User: The target is the type II toxin-antitoxin system antitoxin SocA domain-containing protein from Mesomycoplasma lagogenitalium.

Target: MNKFKPISALLFFETFLKYCNLKKFKDWNLLTWQQKMLFFTHWAVLKKFDISLFKEEFKAFYFGTNILEVFWKQKYTVFKSEDIEKTTESKIKRELSDKFNIEDKIIDYILSVWNKLGNLTREELVILAHQLNSWKDIYDENSVGKTITNNKMKEDNLDILEKYLDIK

Starting nanobody, numbered sequentially: QVQLVESGGGLVQAGGSLRLSCAASGYIPSDIAYGWYRQAPGKERELVAGIDGSGSDPYYADSVKGRFTISRDNAKNTVYLQMNSLKPEDTAVYYCAAHYLANYALDYWGQGTQVTVSS

Predicted starting complex, target first:
């Protein structure tokens, strides 16, 4: 079995946006919503499979966790929504498998996470992130942007969320 | 309200250097990031460099990597763009912007400062 190597969250996000019908989600175009979905995707895969999905670091800010590389891309590159319509889950799975060498079971789980959390608003996702000890222990209003490590995420214990995401 | 005032632009020969400054004033939230943008005549505004409150992970556009350095002085609420090895293609109006890292905040923009690089 091939050992998984962490992937670019930026490339994943661009690929996922291109092929996922995100317009069905109320807050799909909001930067905070997008950042939280990336975080919870990484967090859930880490908790379920003990796999570090993204190679970028998650930083702790007041409204939760951010990947700064994605933030600057979000600000600079206008999201091109015209190419993401009419895409199926089969197409998304093929693109992710081919581009990032991700096993189908992990891809299926990622899609499950997005379907389960995608209907939450940005406010609800922020509230959820704020309940995690990994954010609470690291966030410092006097020194914002400290890194939340995979080890801190593994120590998180939020029973309701973990049951909802089929981790427990 | 954040107010932003750029300075340091001017005319410079190719290969030269300039240092742009952006002084921020007013209410400055802790979750703020600063960006330098530029817009050449007839082109869209583009991000050149970005920096957050930590200062540890600045972002650079590929066209300026290795030549430009963004930095900030938190005591002065000032952001700098050191521009070295300037090329005529760097000619543009340079804008400082303040971004809240949470998506709810308004972006704030300076008036811009002209940089002209002669061949």
């Amino acid at each position: 079995m091939n050992k998984f190597k962490p992937i670019s969250a930026l490339l994943f996000f661009e690929t996922f946006l291109k092929y996922c019908n995100l317009k069905k989600f109320k807050d799909w175009n909001l930067l905070t919503w997008q950042q939280k979905m990336l975080f919870f995707t990484h967090w859930a895969v880490l908790k379920k499979f003990d796999i570090s999905l993204f190679k970028e670091e998650f930083k702790a800010f007041y409204f939760g966790t951010n990947i700064l590389e994605v933030f600057w891309k979000q600000k600079y590159t206008v999201f091109k929504s015209e190419d993401i319509e009419k895409t199926t889950e089969s197409k998304i799975k093929r693109e992710l498998s081919d581009k990032f060498n991700i096993e189908d079971k992990i891809i299926d789980y990622i899609l499950s996470v997005w379907n389960k959390l995608g209907n939450l608003t940005r406010e609800e996702l922020v509230i959820l992130a704020h309940q995690l000890n990994s954010w609470k222990d690291i966030y410092d209003e006097n020194s914002v942007g400290k890194t939340i490590t995979n080890n801190k995420m593994k120590e998180d214990n939020l029973d309701i969320l973990e049951k909802y995401l089929d981790i427990k | 309200q954040v107010q932003l005032v750029e300075s340091g632009g001017g005319l410079v020969q190719a290969g030269g250097s300039l240092r742009l400054s952006c002084a921020a004033s007013g209410y400055i939230p802790s979750d703020i990031a600063y960006g330098w943008y530029r817009q050449a005549p007839g082109k869209e505004r583009e991000l050149v460099a970005g920096i957050d409150g930590s200062g540890s992970d600045p972002y650079y556009a590929d066209s300026v990597k290795g030549r430009f350095t963004i930095s900030r002085d938190n005591a002065k609420n000032t952001v700098y763009l050191q521009m070295n090895s300037l090329k005529p293609e760097d000619t543009a109006v340079y804008y400082c912007a303040a971004h809240y890292l949470a998506n709810y905040a308004l972006d704030y923009w300076g008036q811009g400062t002209q940089v002209t690089v002669s061949s």

Every effect described rests on how a predicted interface is rated, so structures and outcomes alike are computed, not measured.

What do G50I and A102V do to the binder?

Expert: Predicted affinity is lower. Originally, G50 in CDR2 grazes target W72, and A102 in CDR3 rests against target F63. The variant cannot be placed reliably, so its contacts are unknown, and either larger side chain could be responsible.

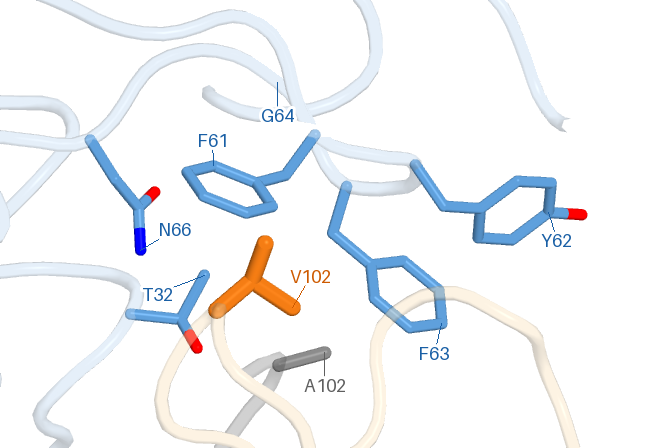
A102V, with the old side chain gray, the new one orange, and target residues including T32 and F63 blue. In every panel, a dashed line is a polar contact in that particular model; the description keeps to bonds found in a majority of the models.

User: What about Y59W with D107I?

Expert: The pair ranks worse than the start. Binder Y59 in CDR2 lies against target W72, while D107 in CDR3 forms a salt bridge with target K75. Tryptophan enlarges the ring and isoleucine removes the charge, but no dependable pose shows which matters.

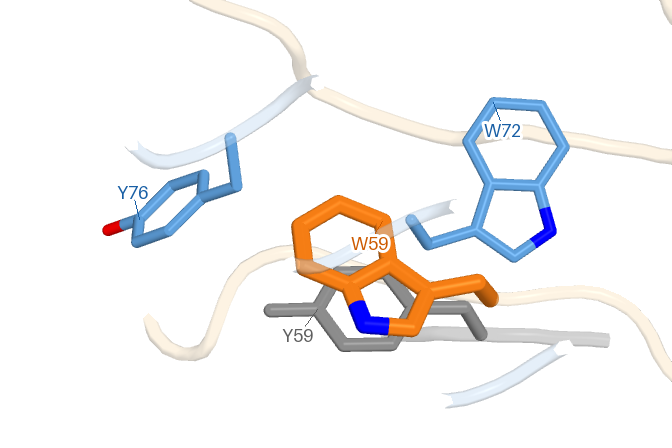
Y59W beside target W72 and Y76.

User: And N103G with Y104F, both in CDR3?

Expert: Computed binding goes down. Binder N103 only brushes target T32, Y104 has no stable partner, and the variant's placement is uncertain, so contacts do not explain the drop.

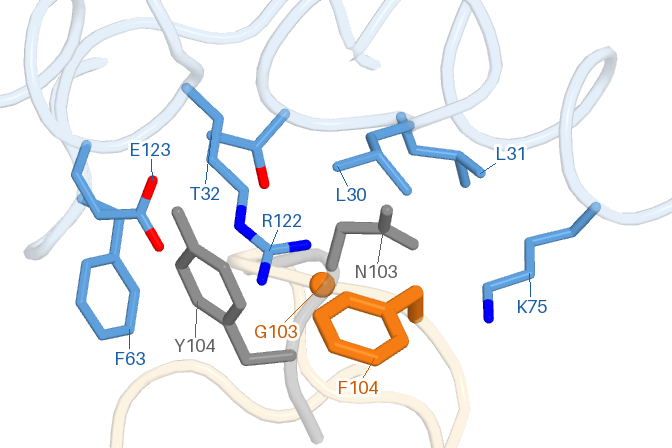
N103G and Y104F overlaid on the earlier pose, with target L31, T32 and F63.

User: How do G50A and D107S fare?

Expert: They underperform in silico, with no trustworthy pose. Alanine adds a methyl near target W72, and serine cannot form the salt bridge to target K75. Position 50 may have little spare room, though neither substitution is tested alone.

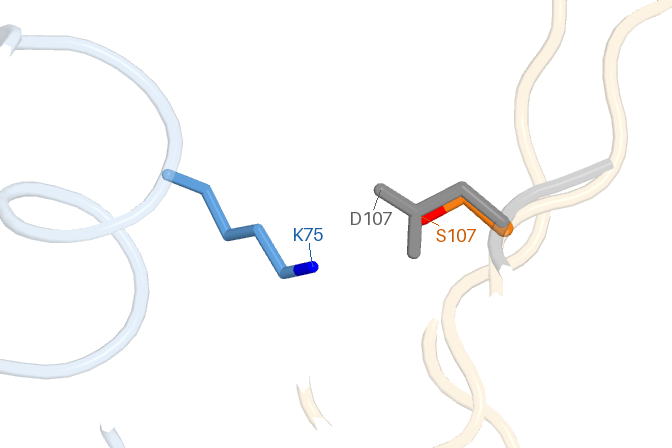
D107S overlaid on the earlier pose, with target K75.

User: What happens with D31Y and Y104R?

Expert: This variant is expected to be a weaker binder. D31 in CDR1 sits against target F61 and Y62 and hydrogen-bonds to the Y62 backbone, an arrangement that bulky tyrosine may not reproduce. However, the new pose is unresolved, and the charge added at binder position 104 could also contribute.

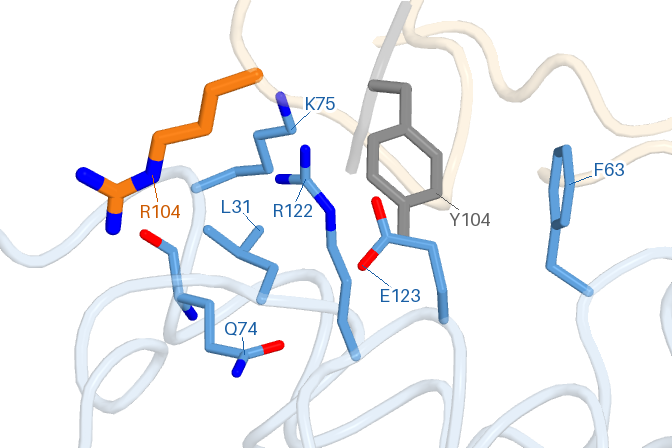
Y104R overlaid on the earlier pose, with target L31, K75 and R122.

User: What does the trial of Y34G and Y104I show?

Expert: It ranks worse, leaving the start as the working design. Binder Y34 in CDR1 hardly meets target W72, Y104 lacks a steady contact, and the variant has no reliable placement. Removing the ring at 34 might disturb the nanobody's own packing.

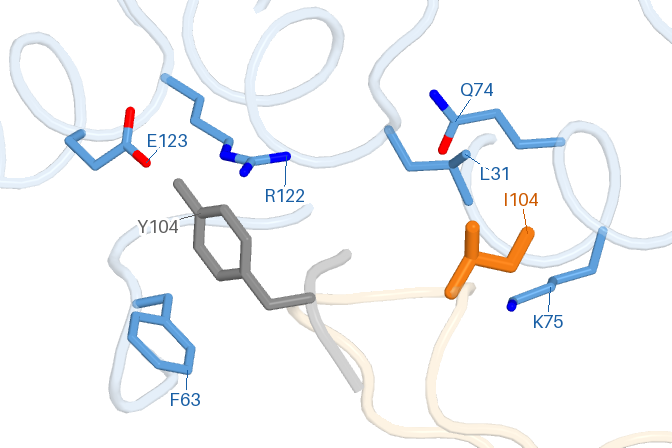
Y104I overlaid on the earlier pose, with target L31, F63 and K75.

User: How about S30R and A33V in CDR1?

Expert: Predicted affinity is higher, and this becomes the working design. Binder S30 only skims target Y139, E141 and V144, whereas R30 lies against target Y62. Binder A33 touches target W72, and V33 reaches F61 and L68 too, suggesting that its branched side chain fills this hydrophobic patch better.

Elsewhere, binder D31 gains a hydrogen bond to the target F63 backbone, and binder G53 bonds backbone to backbone with target V144. The salt bridge to target K59 passes from binder D57 to D52. The gain cannot be assigned to either substitution alone.

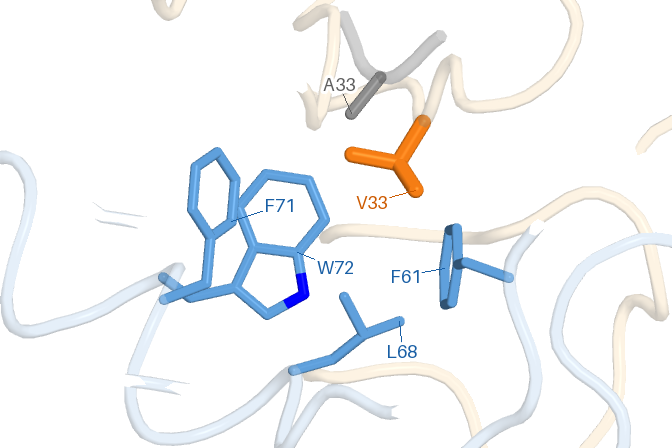
A33V among target F61, L68, F71 and W72.

User: On that background, what do Y34G and D57V do?

Expert: Computed binding falls. Binder D57 in CDR2 sits near the similarly charged target E57, so valine should remove a repulsion. Any benefit may be outweighed by losing polarity there or losing the Y34 ring, but the pose is too uncertain to tell.

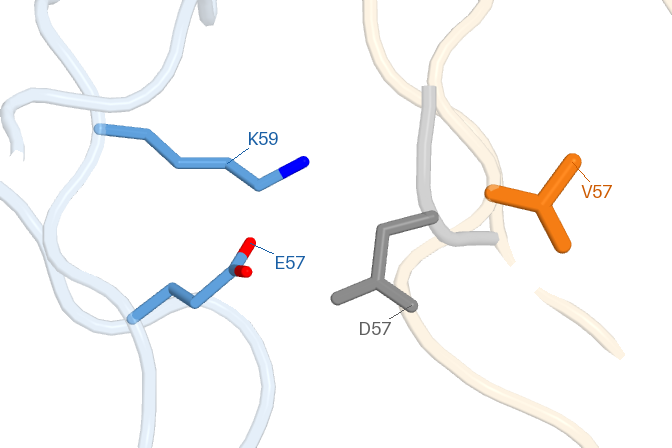
D57V overlaid on the earlier pose, with target E57 and K59.

User: And D31L with D52G?

Expert: Predicted affinity is far lower, and no convincing pose emerges. Leucine's side chain cannot make the hydrogen bonds from binder D31 to the target backbone at Y62 and F63. Glycine removes the CDR2 side chain that pairs with target K59 and touches L68. Losing both sets of polar contacts plausibly explains the large drop.

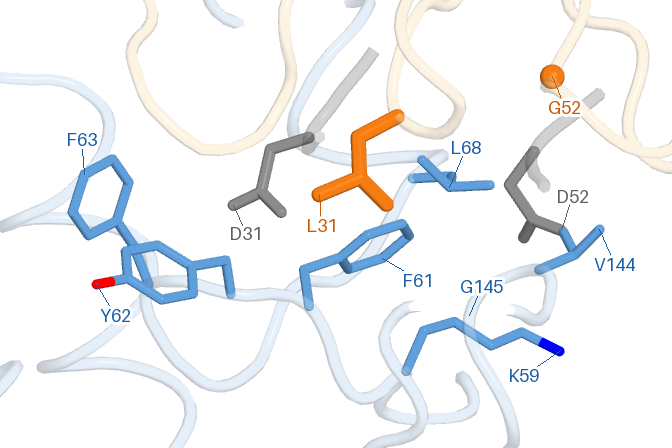
D31L and D52G with target K59, Y62, F63 and L68.

User: What comes of R30G and G53L?

Expert: They rank worse than the working design. Glycine gives up the side chain resting on target Y62, and leucine may hinder the close approach of binder G53 to the target V144 backbone. Both are inferences, since the variant's position is unclear.

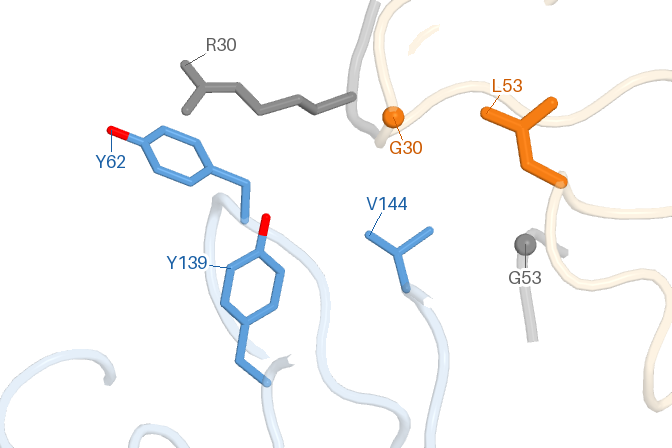
R30G and G53L with target Y62, Y139 and V144.

User: What about S56F and Y59F in CDR2?

Expert: The result is expected to be a weaker binder. The backbone of binder S56 hydrogen-bonds to target K59, and binder Y59 leans on target W72 and K73. Either the bulk added at 56 or the hydroxyl lost at 59 could matter, with no settled pose to distinguish them.

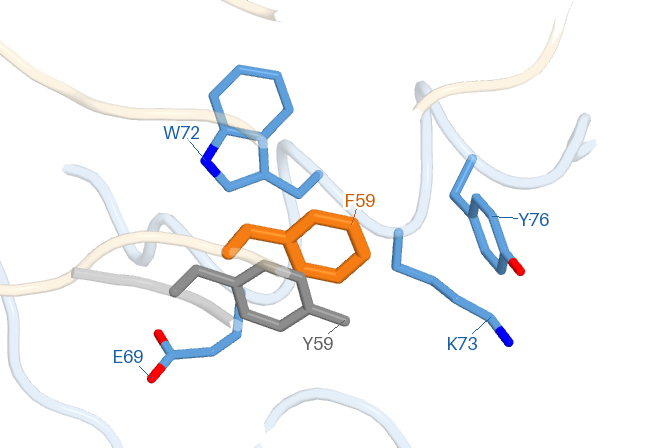
Y59F with target E69, W72, K73 and Y76.

User: How do D31E and Y59N compare?

Expert: They underperform in silico and cannot be positioned with confidence. Glutamate keeps the charge but may be too long for the bonds to the target backbone at Y62 and F63. Asparagine, meanwhile, lacks the ring that meets target W72 and K73.

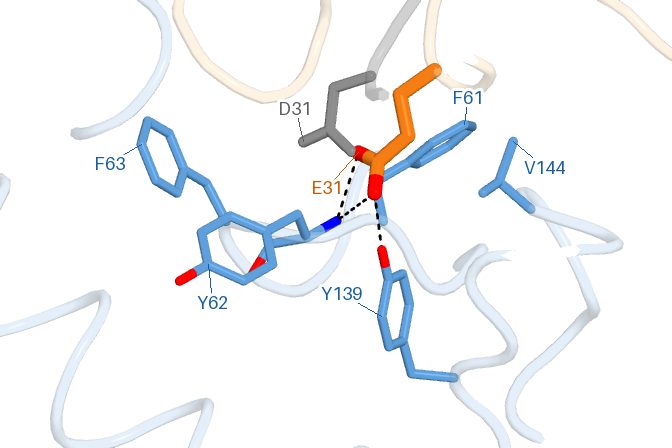
D31E near target F61, Y62 and F63.

User: What is the effect of D57N with A102E?

Expert: Computed binding goes up sharply, making this the working design. Neutral but polar, binder N57 sheds the like-charge pairing with target E57, hydrogen-bonds to target K59 and the G145 backbone, and nestles against K59 and L68. Binder E102 keeps alanine's contact with target F63 and trades a backbone hydrogen bond to target T32 for a salt bridge with R122. Either substitution may drive the gain.

Binder S54 also picks up target S143 and a bond to the V144 backbone, and binder Y104 reaches target L31. In exchange, binder V33 loses target F61 and L68, and binder D52 loses its salt bridge.

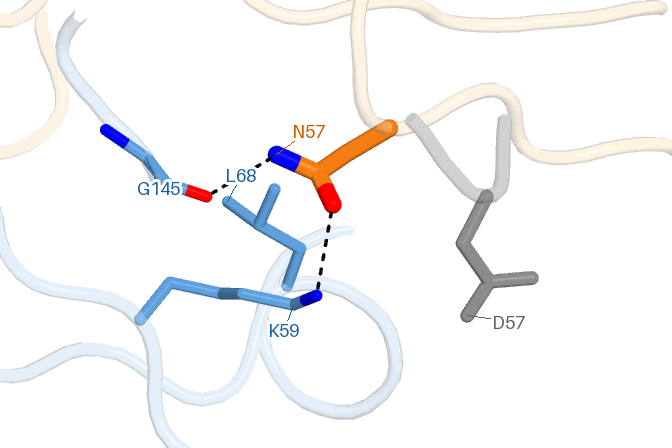
D57N with target K59, L68 and G145, the old binder overlaid on the new pose.

User: What follows from Y34D and N57H?

Expert: The variant ranks far worse. Binder H57 retains the contacts with target K59 and L68 but loses the G145 backbone bond, and binder S54 lets go of target S143 and V144. New contacts from binder D52 to target L68 and binder Y59 to target K73 do not compensate. Histidine may fit this target loop poorly, though D34, which like tyrosine only grazes target W72, could also unsettle the binder.

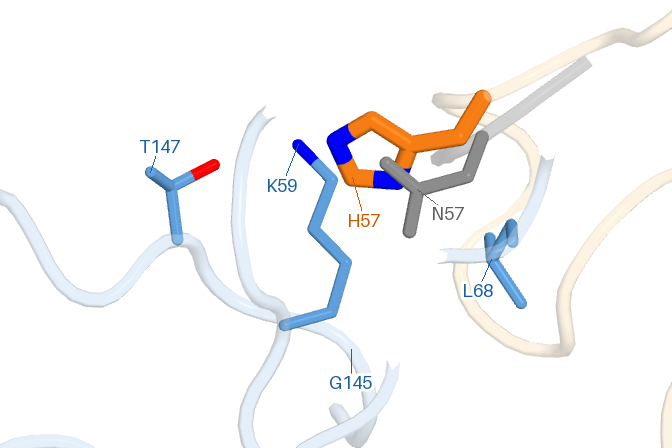
N57H with target K59, L68, G145 and T147.

User: And S56I with D107E?

Expert: This pair outperforms the working design in silico and is carried forward. Binder S56 has no steady contact at this stage, whereas I56 lies against target K146, perhaps using lysine's hydrocarbon stretch. Binder Y104 gains a hydrogen bond to target N66. E107 loses the salt bridge to target K75 and finds no stable replacement, while binder E102 loses its bridge to target R122, so neither bridge appears essential. The two substitutions' contributions are not separated.

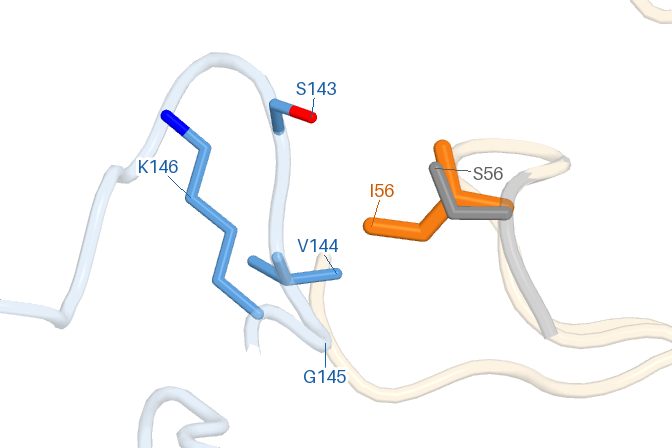
S56I beside target S143, V144, G145 and K146.

User: What do G50N and S54P do?

Expert: Predicted affinity is much lower, so neither is kept. Binder S54 touches target S143 and hydrogen-bonds to the V144 backbone, whereas proline cannot donate a hydrogen bond and constrains the loop. Asparagine at 50 may also crowd target W72. No reliable pose confirms either idea.

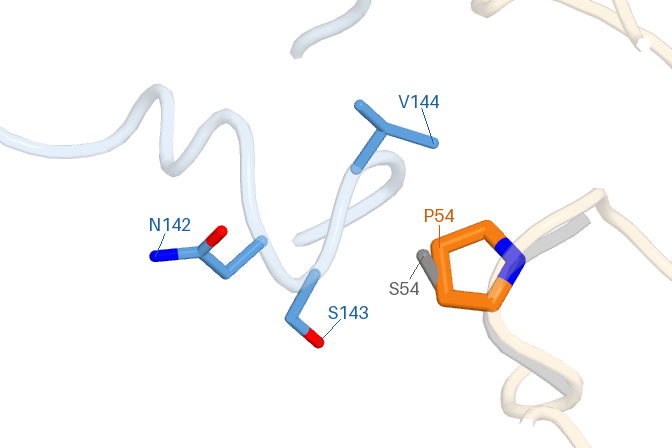
S54P overlaid on the earlier pose, with target N142, S143 and V144.

User: Which design is best overall?

Expert: The one carrying S30R, A33V, S56I, D57N, A102E and D107E. It ranks far better than the start, and its interface is predicted with confidence.

Sequence: QVQLVESGGGLVQAGGSLRLSCAASGYIPRDIVYGWYRQAPGKERELVAGIDGSGINPYYADSVKGRFTISRDNAKNTVYLQMNSLKPEDTAVYYCAAHYLENYALEYWGQGTQVTVSS

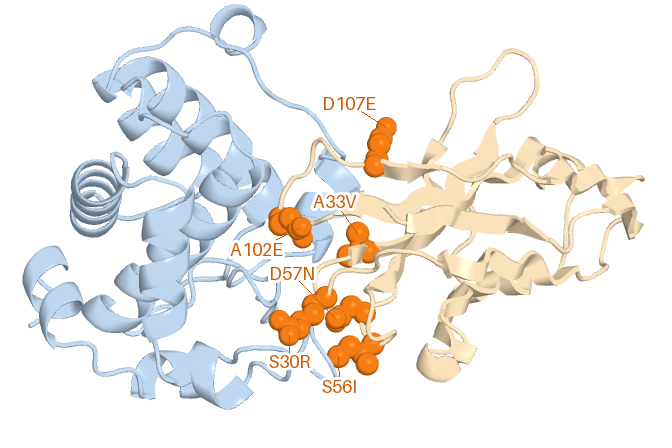
The whole final complex, with the target pale blue, the binder pale orange and the changed side chains as orange spheres.

User: What does this target want from a binder?

Expert: The predictions favor hydrophobic and ring-bearing side chains over target F61, F71 and W72, supplied by binder V33, L47, Y59, H99, L101 and Y104. Around them, they favor short polar side chains that bond to the target backbone: binder D31 to Y62 and F63, S54 to V144, and N57 to G145, with N57 also engaging target K59. In the best model, binder R30 pairs with acidic target E141, I56 covers target K146, and E102 rests on target F63. Individual salt bridges seem less important, since several disappear as the designs improve.

The predictions disfavor enlarging binder G50, replacing D31, Y34, Y59 or Y104, and putting proline at 54 or valine or histidine at 57. Because every substitution comes paired with another, each of these single-position preferences remains an inference.